# Fitting a nanobody to a BTB domain

The surface this nanobody covers is largely helical, with aromatic and aliphatic side chains bordered by loops and acidic residues. It belongs to the BTB domain of the inhibitor of Bruton tyrosine kinase from Xenopus laevis.

Target: HDVTFQVGTKIFPAHKYILALRCDFFSKLFSSGEINSLDFPEVHQKGEDAAGCDLFVIEKIPPELFSHVLQFIYSDTCDMLL

Starting nanobody: QVQLQESGGGLVQAGDSLRLSCTTSGSSLSNYVMGWFRQAPGEEREFGASINMGGITTYADSVKGRFTISRDNAKNTVYLQMNSLKAEDTAVYYCAALGATKNGLDLGNLYWGQGTQVTVSS

A model of the two together, with the target as the first chain:
Amino acid sequence: HDVTFQVGTKIFPAHKYILALRCDFFSKLFSSGEINSLDFPEVHQKGEDAAGCDLFVIEKIPPELFSHVLQFIYSDTCDMLL
Amino acid sequence: QVQLQESGGGLVQAGDSLRLSCTTSGSSLSNYVMGWFRQAPGEEREFGASINMGGITTYADSVKGRFTISRDNAKNTVYLQMNSLKAEDTAVYYCAALGATKNGLDLGNLYWGQGTQVTVSS
């Protein structure tokens, strides 16, 4: 809703506070505004989308695998790999 | 440093079943989203099936009901059970692993195996 991931041809709208609450990587990303290329080298911020959400492009990762990461973060309180 | 090795491919007849295995080394499988992809000659690599760390699975429409992905984290192995095989399933099958956290893991890093050939004759 306030951030969008573009993965290949697929678009994944998301909520920064959920991602940051449940995943240390996103907590750092959204609090500092920096991307550590060694930790997640395929993610590139590309400004904002048409709705004014921060836009991140993820390269070379299949959207079918990436969607599992997001779904796991959103779908329960289970600590995916934190 | 995740290394993936597929096995179990071969030549089978249409209607047969075949089980592929993908064994990981260098890291625990439990920290990865795992998937199977396939590539026929002259075509792009195509998604087949995926399984996340909690056991949730997703399948391409072309294989739903015929293929089953599963994982055995104790053996660092992911399986693809392929039933009711068709000639159109002929491809090189690749195992993939996507890191999902930064706690000693390759968050966002994608690893591929070398592939195993599956040939389905009619």
């Amino acid at each position: 809703h306030d951030v969008t991931f573009q993965v290949g041809t697929k678009i994944f709208p998301a909520h920064k506070y959920i991602l940051a609450l449940r995943c240390d990587f996103f907590s750092k990303l959204f609090s500092s505004g920096e991307i550590n290329s060694l930790d997640f080298p395929e993610v590139h911020q590309k400004g904002e989308d048409a709705a004014g959400c921060d836009l991140f492009v993820i390269e070379k990762i299949p959207p079918e695998l990436f969607s599992h990461v997001l779904q796991f973060i959103y779908s329960d309180t289970c600590d995916m790999l934190l | 440093q995740v290394q993936l090795q597929e096995s179990g491919g071969g030549l089978v007849q249409a209607g047969d079943s075949l089980r592929l295995s993908c064994t990981t080394s260098g890291s625990s499988l439990s920290n990865y989203v795992m998937g199977w992809f396939r590539q026929a000659p002259g075509e792009e690599r195509e998604f087949g099936a995926s399984i996340n760390m909690g056991g949730i699975t997703t399948y391409a429409d072309s294989v739903k009901g015929r293929f089953t992905i599963s994982r055995d984290n104790a053996k660092n192995t992911v399986y693809l059970q392929m039933n009711s095989l068709k000639a159109e399933d002929t491809a090189v099958y690749y195992c993939a692993a996507l890191g999902a956290t930064k706690n000693g893991l390759d968050l966002g890093n994608l690893y591929w195996g070398q592939g195993t050939q599956v040939t389905v004759s009619s």

Numbering runs sequentially along each chain and follows no antibody scheme. Initially, the binder's framework rests on target P62, E64 and L65. Its first two binding loops, CDR1 and CDR2, gather around target H68, while CDR3 reaches target D24, F25 and I61.

Every structure and outcome here reflects a computed picture of the interface, and none comes from an experiment. Each round edits the working design, meaning the best so far.

## Round 1

The binder bearing M53K+T57I+K102S is predicted to stick about as well as the starting design, which stays. Binder position 53 lets go of target F72 and M80, and S102 only grazes target D24. Binder I56 now rests against target H68, which I57 also brushes, so gains may offset losses.

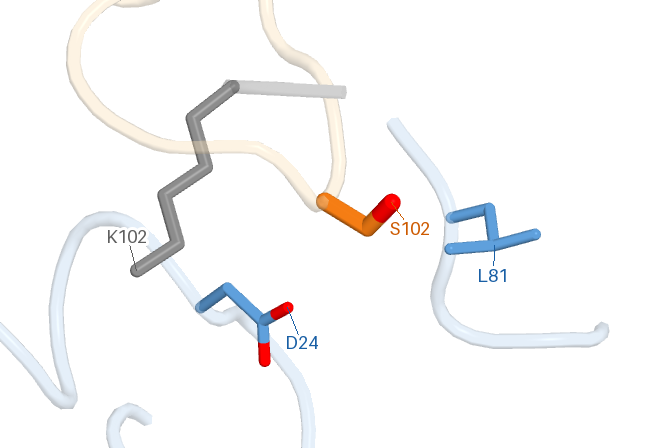
K102S near target D24 and L81, with the old side chain gray, the new one orange and target residues blue. Only one of the repeated predictions is pictured each time, with dashes for its possible hydrogen bonds; a bond that most other predictions lack is treated as absent in the text.

## Round 2

In the I56G variant, the modelled bond with the target is stronger, and the edit is kept. Both residues merely skim target H68 from CDR2, but binder K102 gains contact with target F72. Glycine's flexibility may let the binder settle differently.

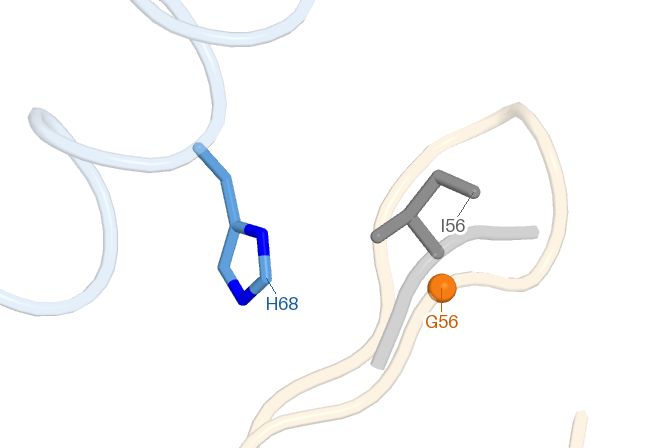
I56G beside target H68.

## Round 3

Given A96R, the binder is predicted to bind worse, so the edit is dropped. Alanine, at the base of CDR3, lightly touches target L65. Arginine yields no reliable pose, perhaps because a long, charged side chain fits poorly there.

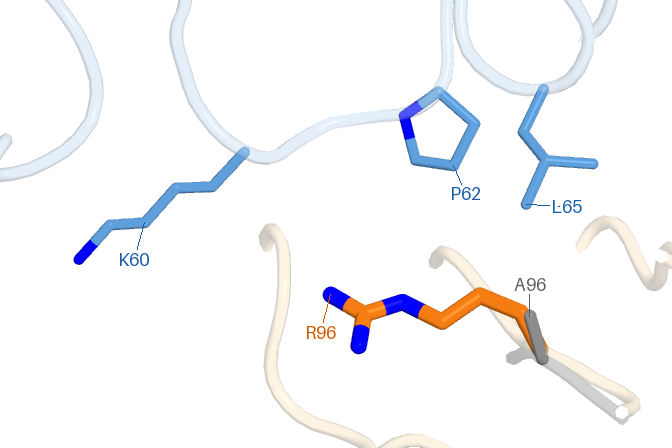
A96R with target K60, P62 and L65.

## Round 4

The binder bearing G54N+G104S+G108L is predicted to stick better and becomes the working design. In CDR3, G108 hardly reaches target E42, whereas L108 nestles against target F25, F66 and V69. Binder N54 newly brushes target F72, S104 brushes target D24 and F25, and K102 gains a salt bridge to target D76. Covering the hydrophobic patch is a plausible cause, though this round cannot separate the edits.

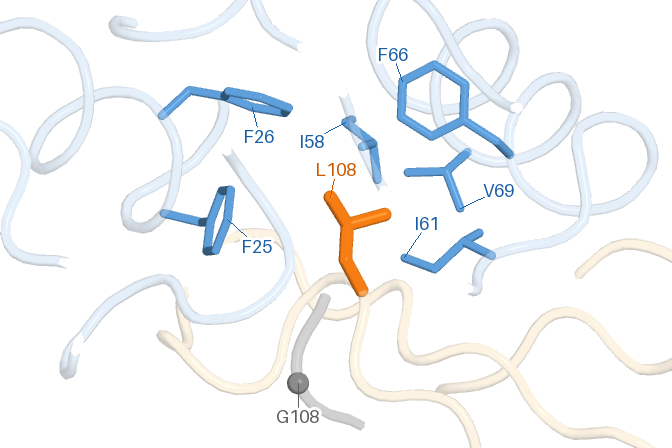
G108L among target F25, I61, F66 and V69.

## Round 5

In the L108Y variant, the predicted bond is weaker, so leucine stays. Tyrosine gives up target F25, F66 and V69 and finds no lasting partner, suggesting that its larger, hydroxyl-bearing ring suits the patch poorly. Binder L105 picks up target F26 and V69, but K102 loses target I73 and D76.

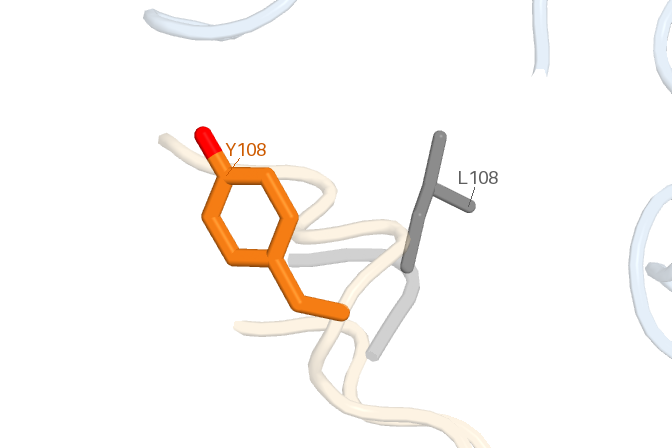
L108Y, with no target residue close enough to draw.

## Round 6

If the binder is given L105D, it is expected to bind better, and this edit is carried forward. The CDR3 leucine lies against target K28, while aspartate makes no consistent contact. The contacts do not explain the gain.

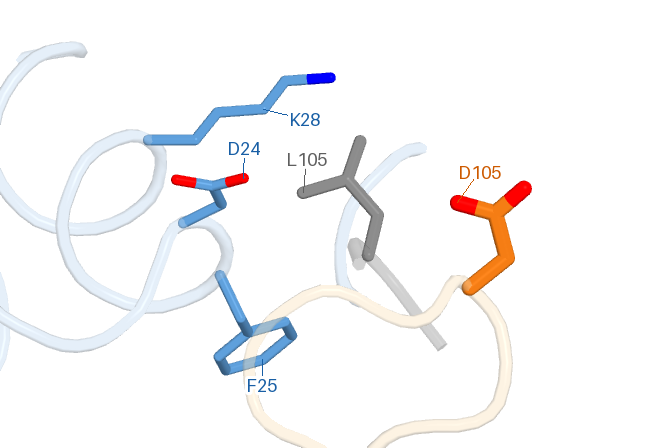
L105D near target D24, F25 and K28.

## Round 7

The binder bearing D106R is expected to stick less well than the working design and is set aside. Neither residue holds the target steadily, so the effect may be an indirect shift in CDR3. Binder L107 gains target F26 and V69, while L108 loses target V69 and K102 loses target C23.

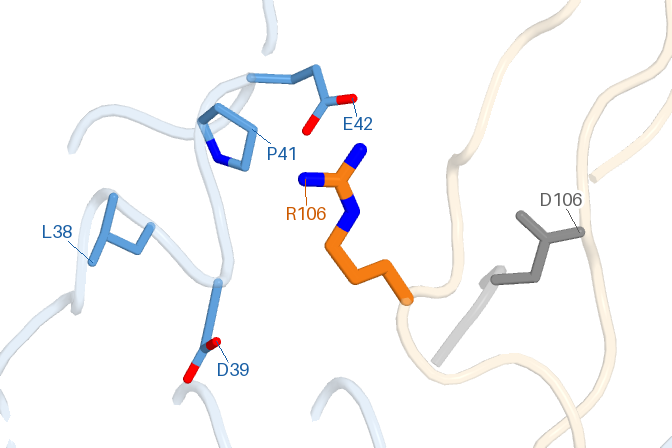
D106R with target L38, D39, P41 and E42.

## Round 8

In the L107I variant, the computed bond is about as strong as in the working design, which stands. Both isomers lean on target F25, as befits their similar size and hydrophobicity. Binder K102 adds a backbone hydrogen bond with target D24, and L108 reaches target F40, without evident benefit.

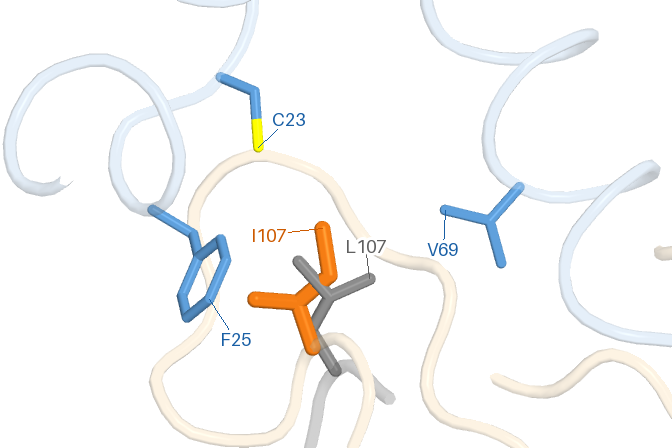
L107I beside target C23, F25 and V69.

## Round 9

Given L108H, the binder is predicted to bind far worse, and the edit is discarded. Histidine retains target F25 but leaves I61, F66 and V69 for the target loop around P41, hydrogen bonding to E42 and the D39 backbone. These polar bonds, which compete with water, apparently cannot replace leucine's hydrophobic packing.

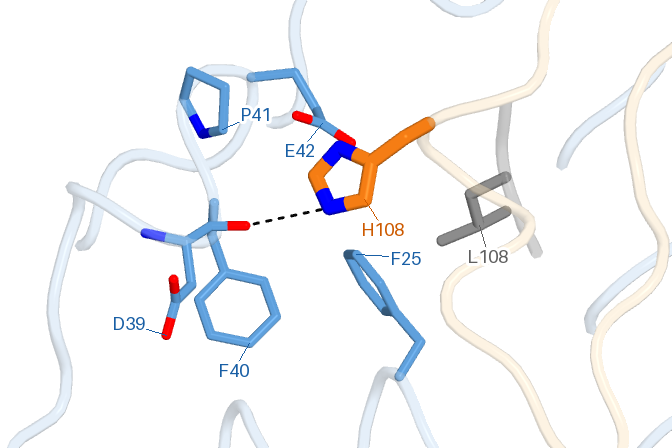
L108H with target F25, D39, P41 and E42.

## Round 10

The binder bearing K102R is predicted to stick about as well as the working design, so lysine remains. Lysine lies against target C23 and I73. Arginine keeps I73, exchanges C23 for target R22 and F72, and forms a salt bridge with target D76. The two long, positive side chains seem to serve similarly.

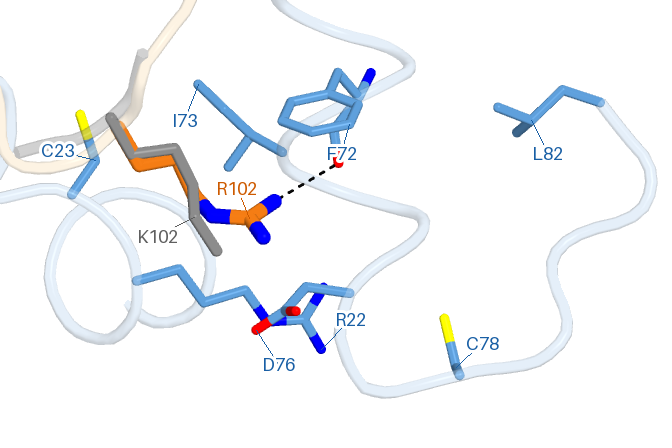
K102R among target R22, C23, F72, I73 and D76.

## Round 11

In the L107M variant, the modelled bond is about as strong as before, and the edit is not adopted. Methionine keeps target F25 and adds C23, while binder K102 trades that same C23 for a backbone hydrogen bond with target D24. Position 107 appears to accept several hydrophobic shapes.

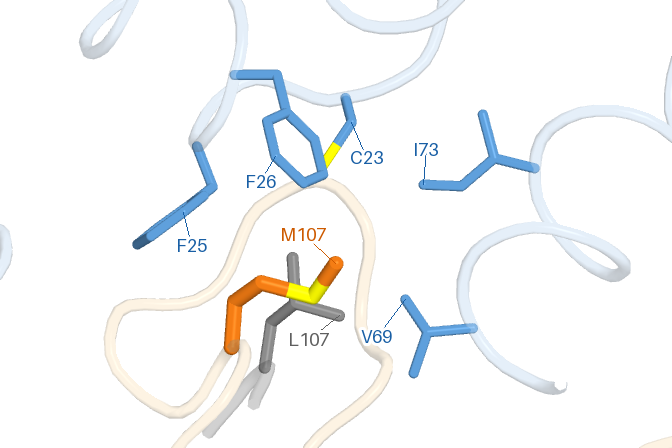
L107M near target C23, F25 and F26.

## Round 12

If the binder is given K102R+N109R, it is predicted to bind better, and both edits join the working design. Where N109 has no stable partner, R109 lies against target F40 and hydrogen bonds to the target D39 backbone. Binder L108 also reaches F40. Position 102 exchanges packing against target C23 and I73 for a hydrogen bond to the target R22 backbone and a salt bridge with target D76.

Since K102R alone makes little difference, the gain points to N109R, by itself or in partnership. Arginine can both cover an aromatic ring and donate hydrogen bonds, which may suit this acidic loop.

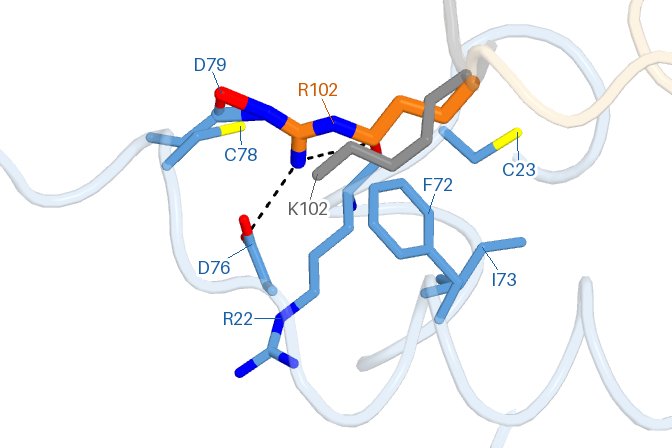
K102R with target R22, C23, I73 and D76.

## Round 13

The binder bearing L107I+L108G+R109N is predicted to stick far worse and is rejected. Binder I107 holds target F25 and adds C23, but G108 abandons target F25, F40, F66 and V69, only grazing I61. Binder N109 releases target D39 and F40. Because L107I alone is tolerated in round 8, the two reversions probably account for the loss.

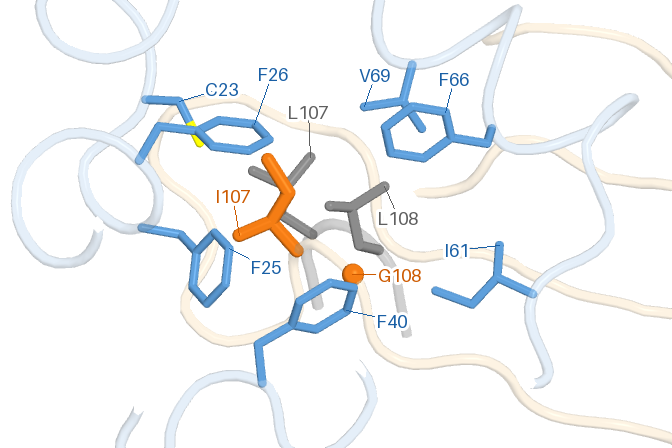
L107I+L108G beside target F25, F40, F66 and V69.

## Round 14

In the N103R+R109N variant, the predicted bond is weaker, and neither edit is kept. Binder position 103 loses its hydrogen bond to the target D24 backbone, and position 109 again releases target D39 and F40. New contacts from binder R102 to target D24 and F72 apparently fail to compensate. Either edit, or both, could be responsible.

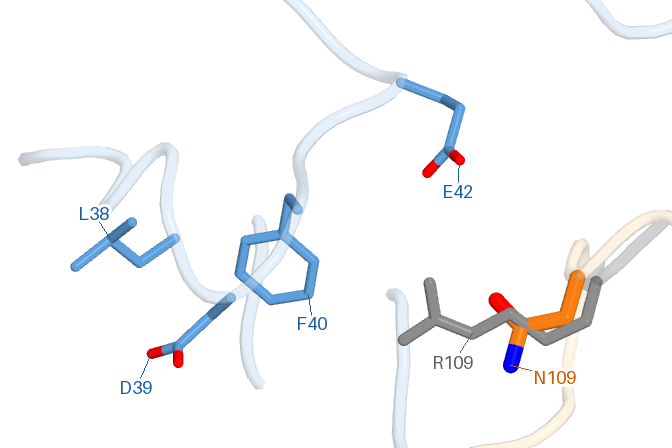
R109N near target L38, D39, F40 and E42.

## Round 15

Given L98T, the binder is expected to bind far worse, so leucine is retained. This CDR3 residue spans target I61, L65 and V69, whereas threonine reaches only L65. The shorter, more polar side chain probably leaves the hydrophobic surface poorly filled.

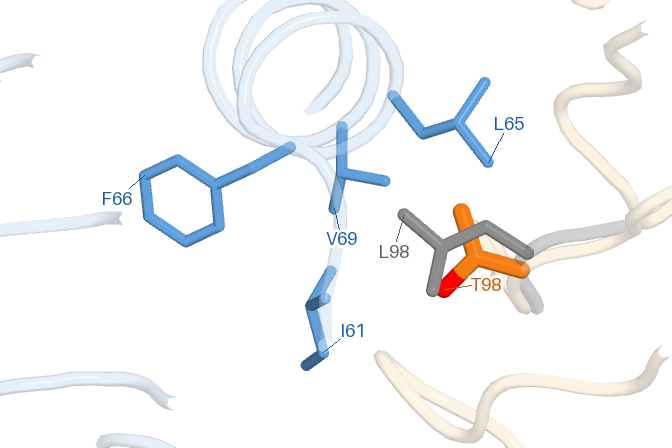
L98T among target I61, L65, F66 and V69.

## Round 16

The binder bearing T101D+D106R is expected to stick about as well as the working design, which is unchanged. Neither CDR3 position has a lasting target contact before or after, though binder L107 gains target F26. D106R alone fares worse in round 7. The added aspartate or the intervening edits may offset it, but the contacts cannot settle this.

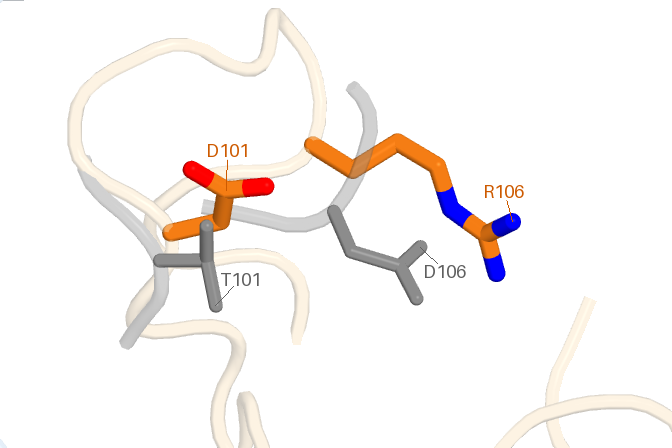
T101D+D106R, with no target residue close enough to draw.

## What this target wants from a binder

The best design comes from round 12. It carries G54N+I56G+K102R+G104S+L105D+G108L+N109R and is predicted to bind far better than the start, with a confidently modelled interface.

Final nanobody: QVQLQESGGGLVQAGDSLRLSCTTSGSSLSNYVMGWFRQAPGEEREFGASINMNGGTTYADSVKGRFTISRDNAKNTVYLQMNSLKAEDTAVYYCAALGATRNSDDLLRLYWGQGTQVTVSS

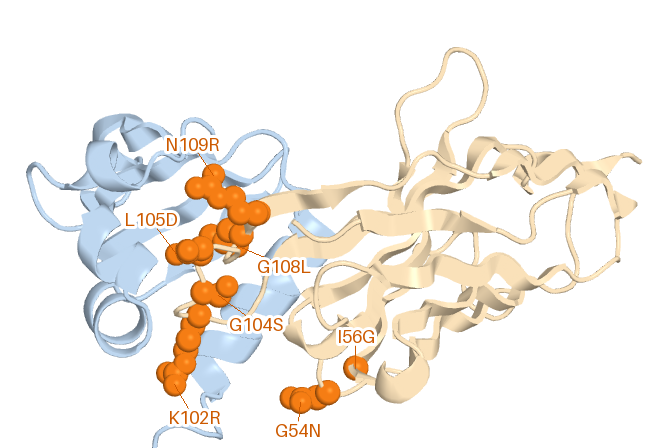
The final complex, with the target pale blue, the binder pale orange and side chains that differ from the start as orange spheres.

The predictions favor an aliphatic core in CDR3: binder L98 against target I61, L65 and V69, and binder L108 against target F25, F40, F66 and V69. Neighboring position 107 is more forgiving, covering target F25 with leucine, isoleucine or methionine.

Around this core, they favor polar side chains that reach the target's backbone: binder R109 to target D39, N103 to target D24, and R102 to target R22. Binder R102 also pairs with target D76, though lysine performs similarly when compared directly. Glycine at binder position 56 and aspartate at 105 are preferred despite little direct contact.

The rest of the interface persists from the start and is largely untested. Binder F37, F47, L110 and W112 cover target P62, E64 and L65, binder V33, S50 and N52 surround target H68, and binder M53 meets target F72.

The predictions disfavor threonine at binder position 98, arginine at 96, and tyrosine, histidine or probably glycine at 108. They also suggest caution over introducing arginine alone at 106 or removing it from 109.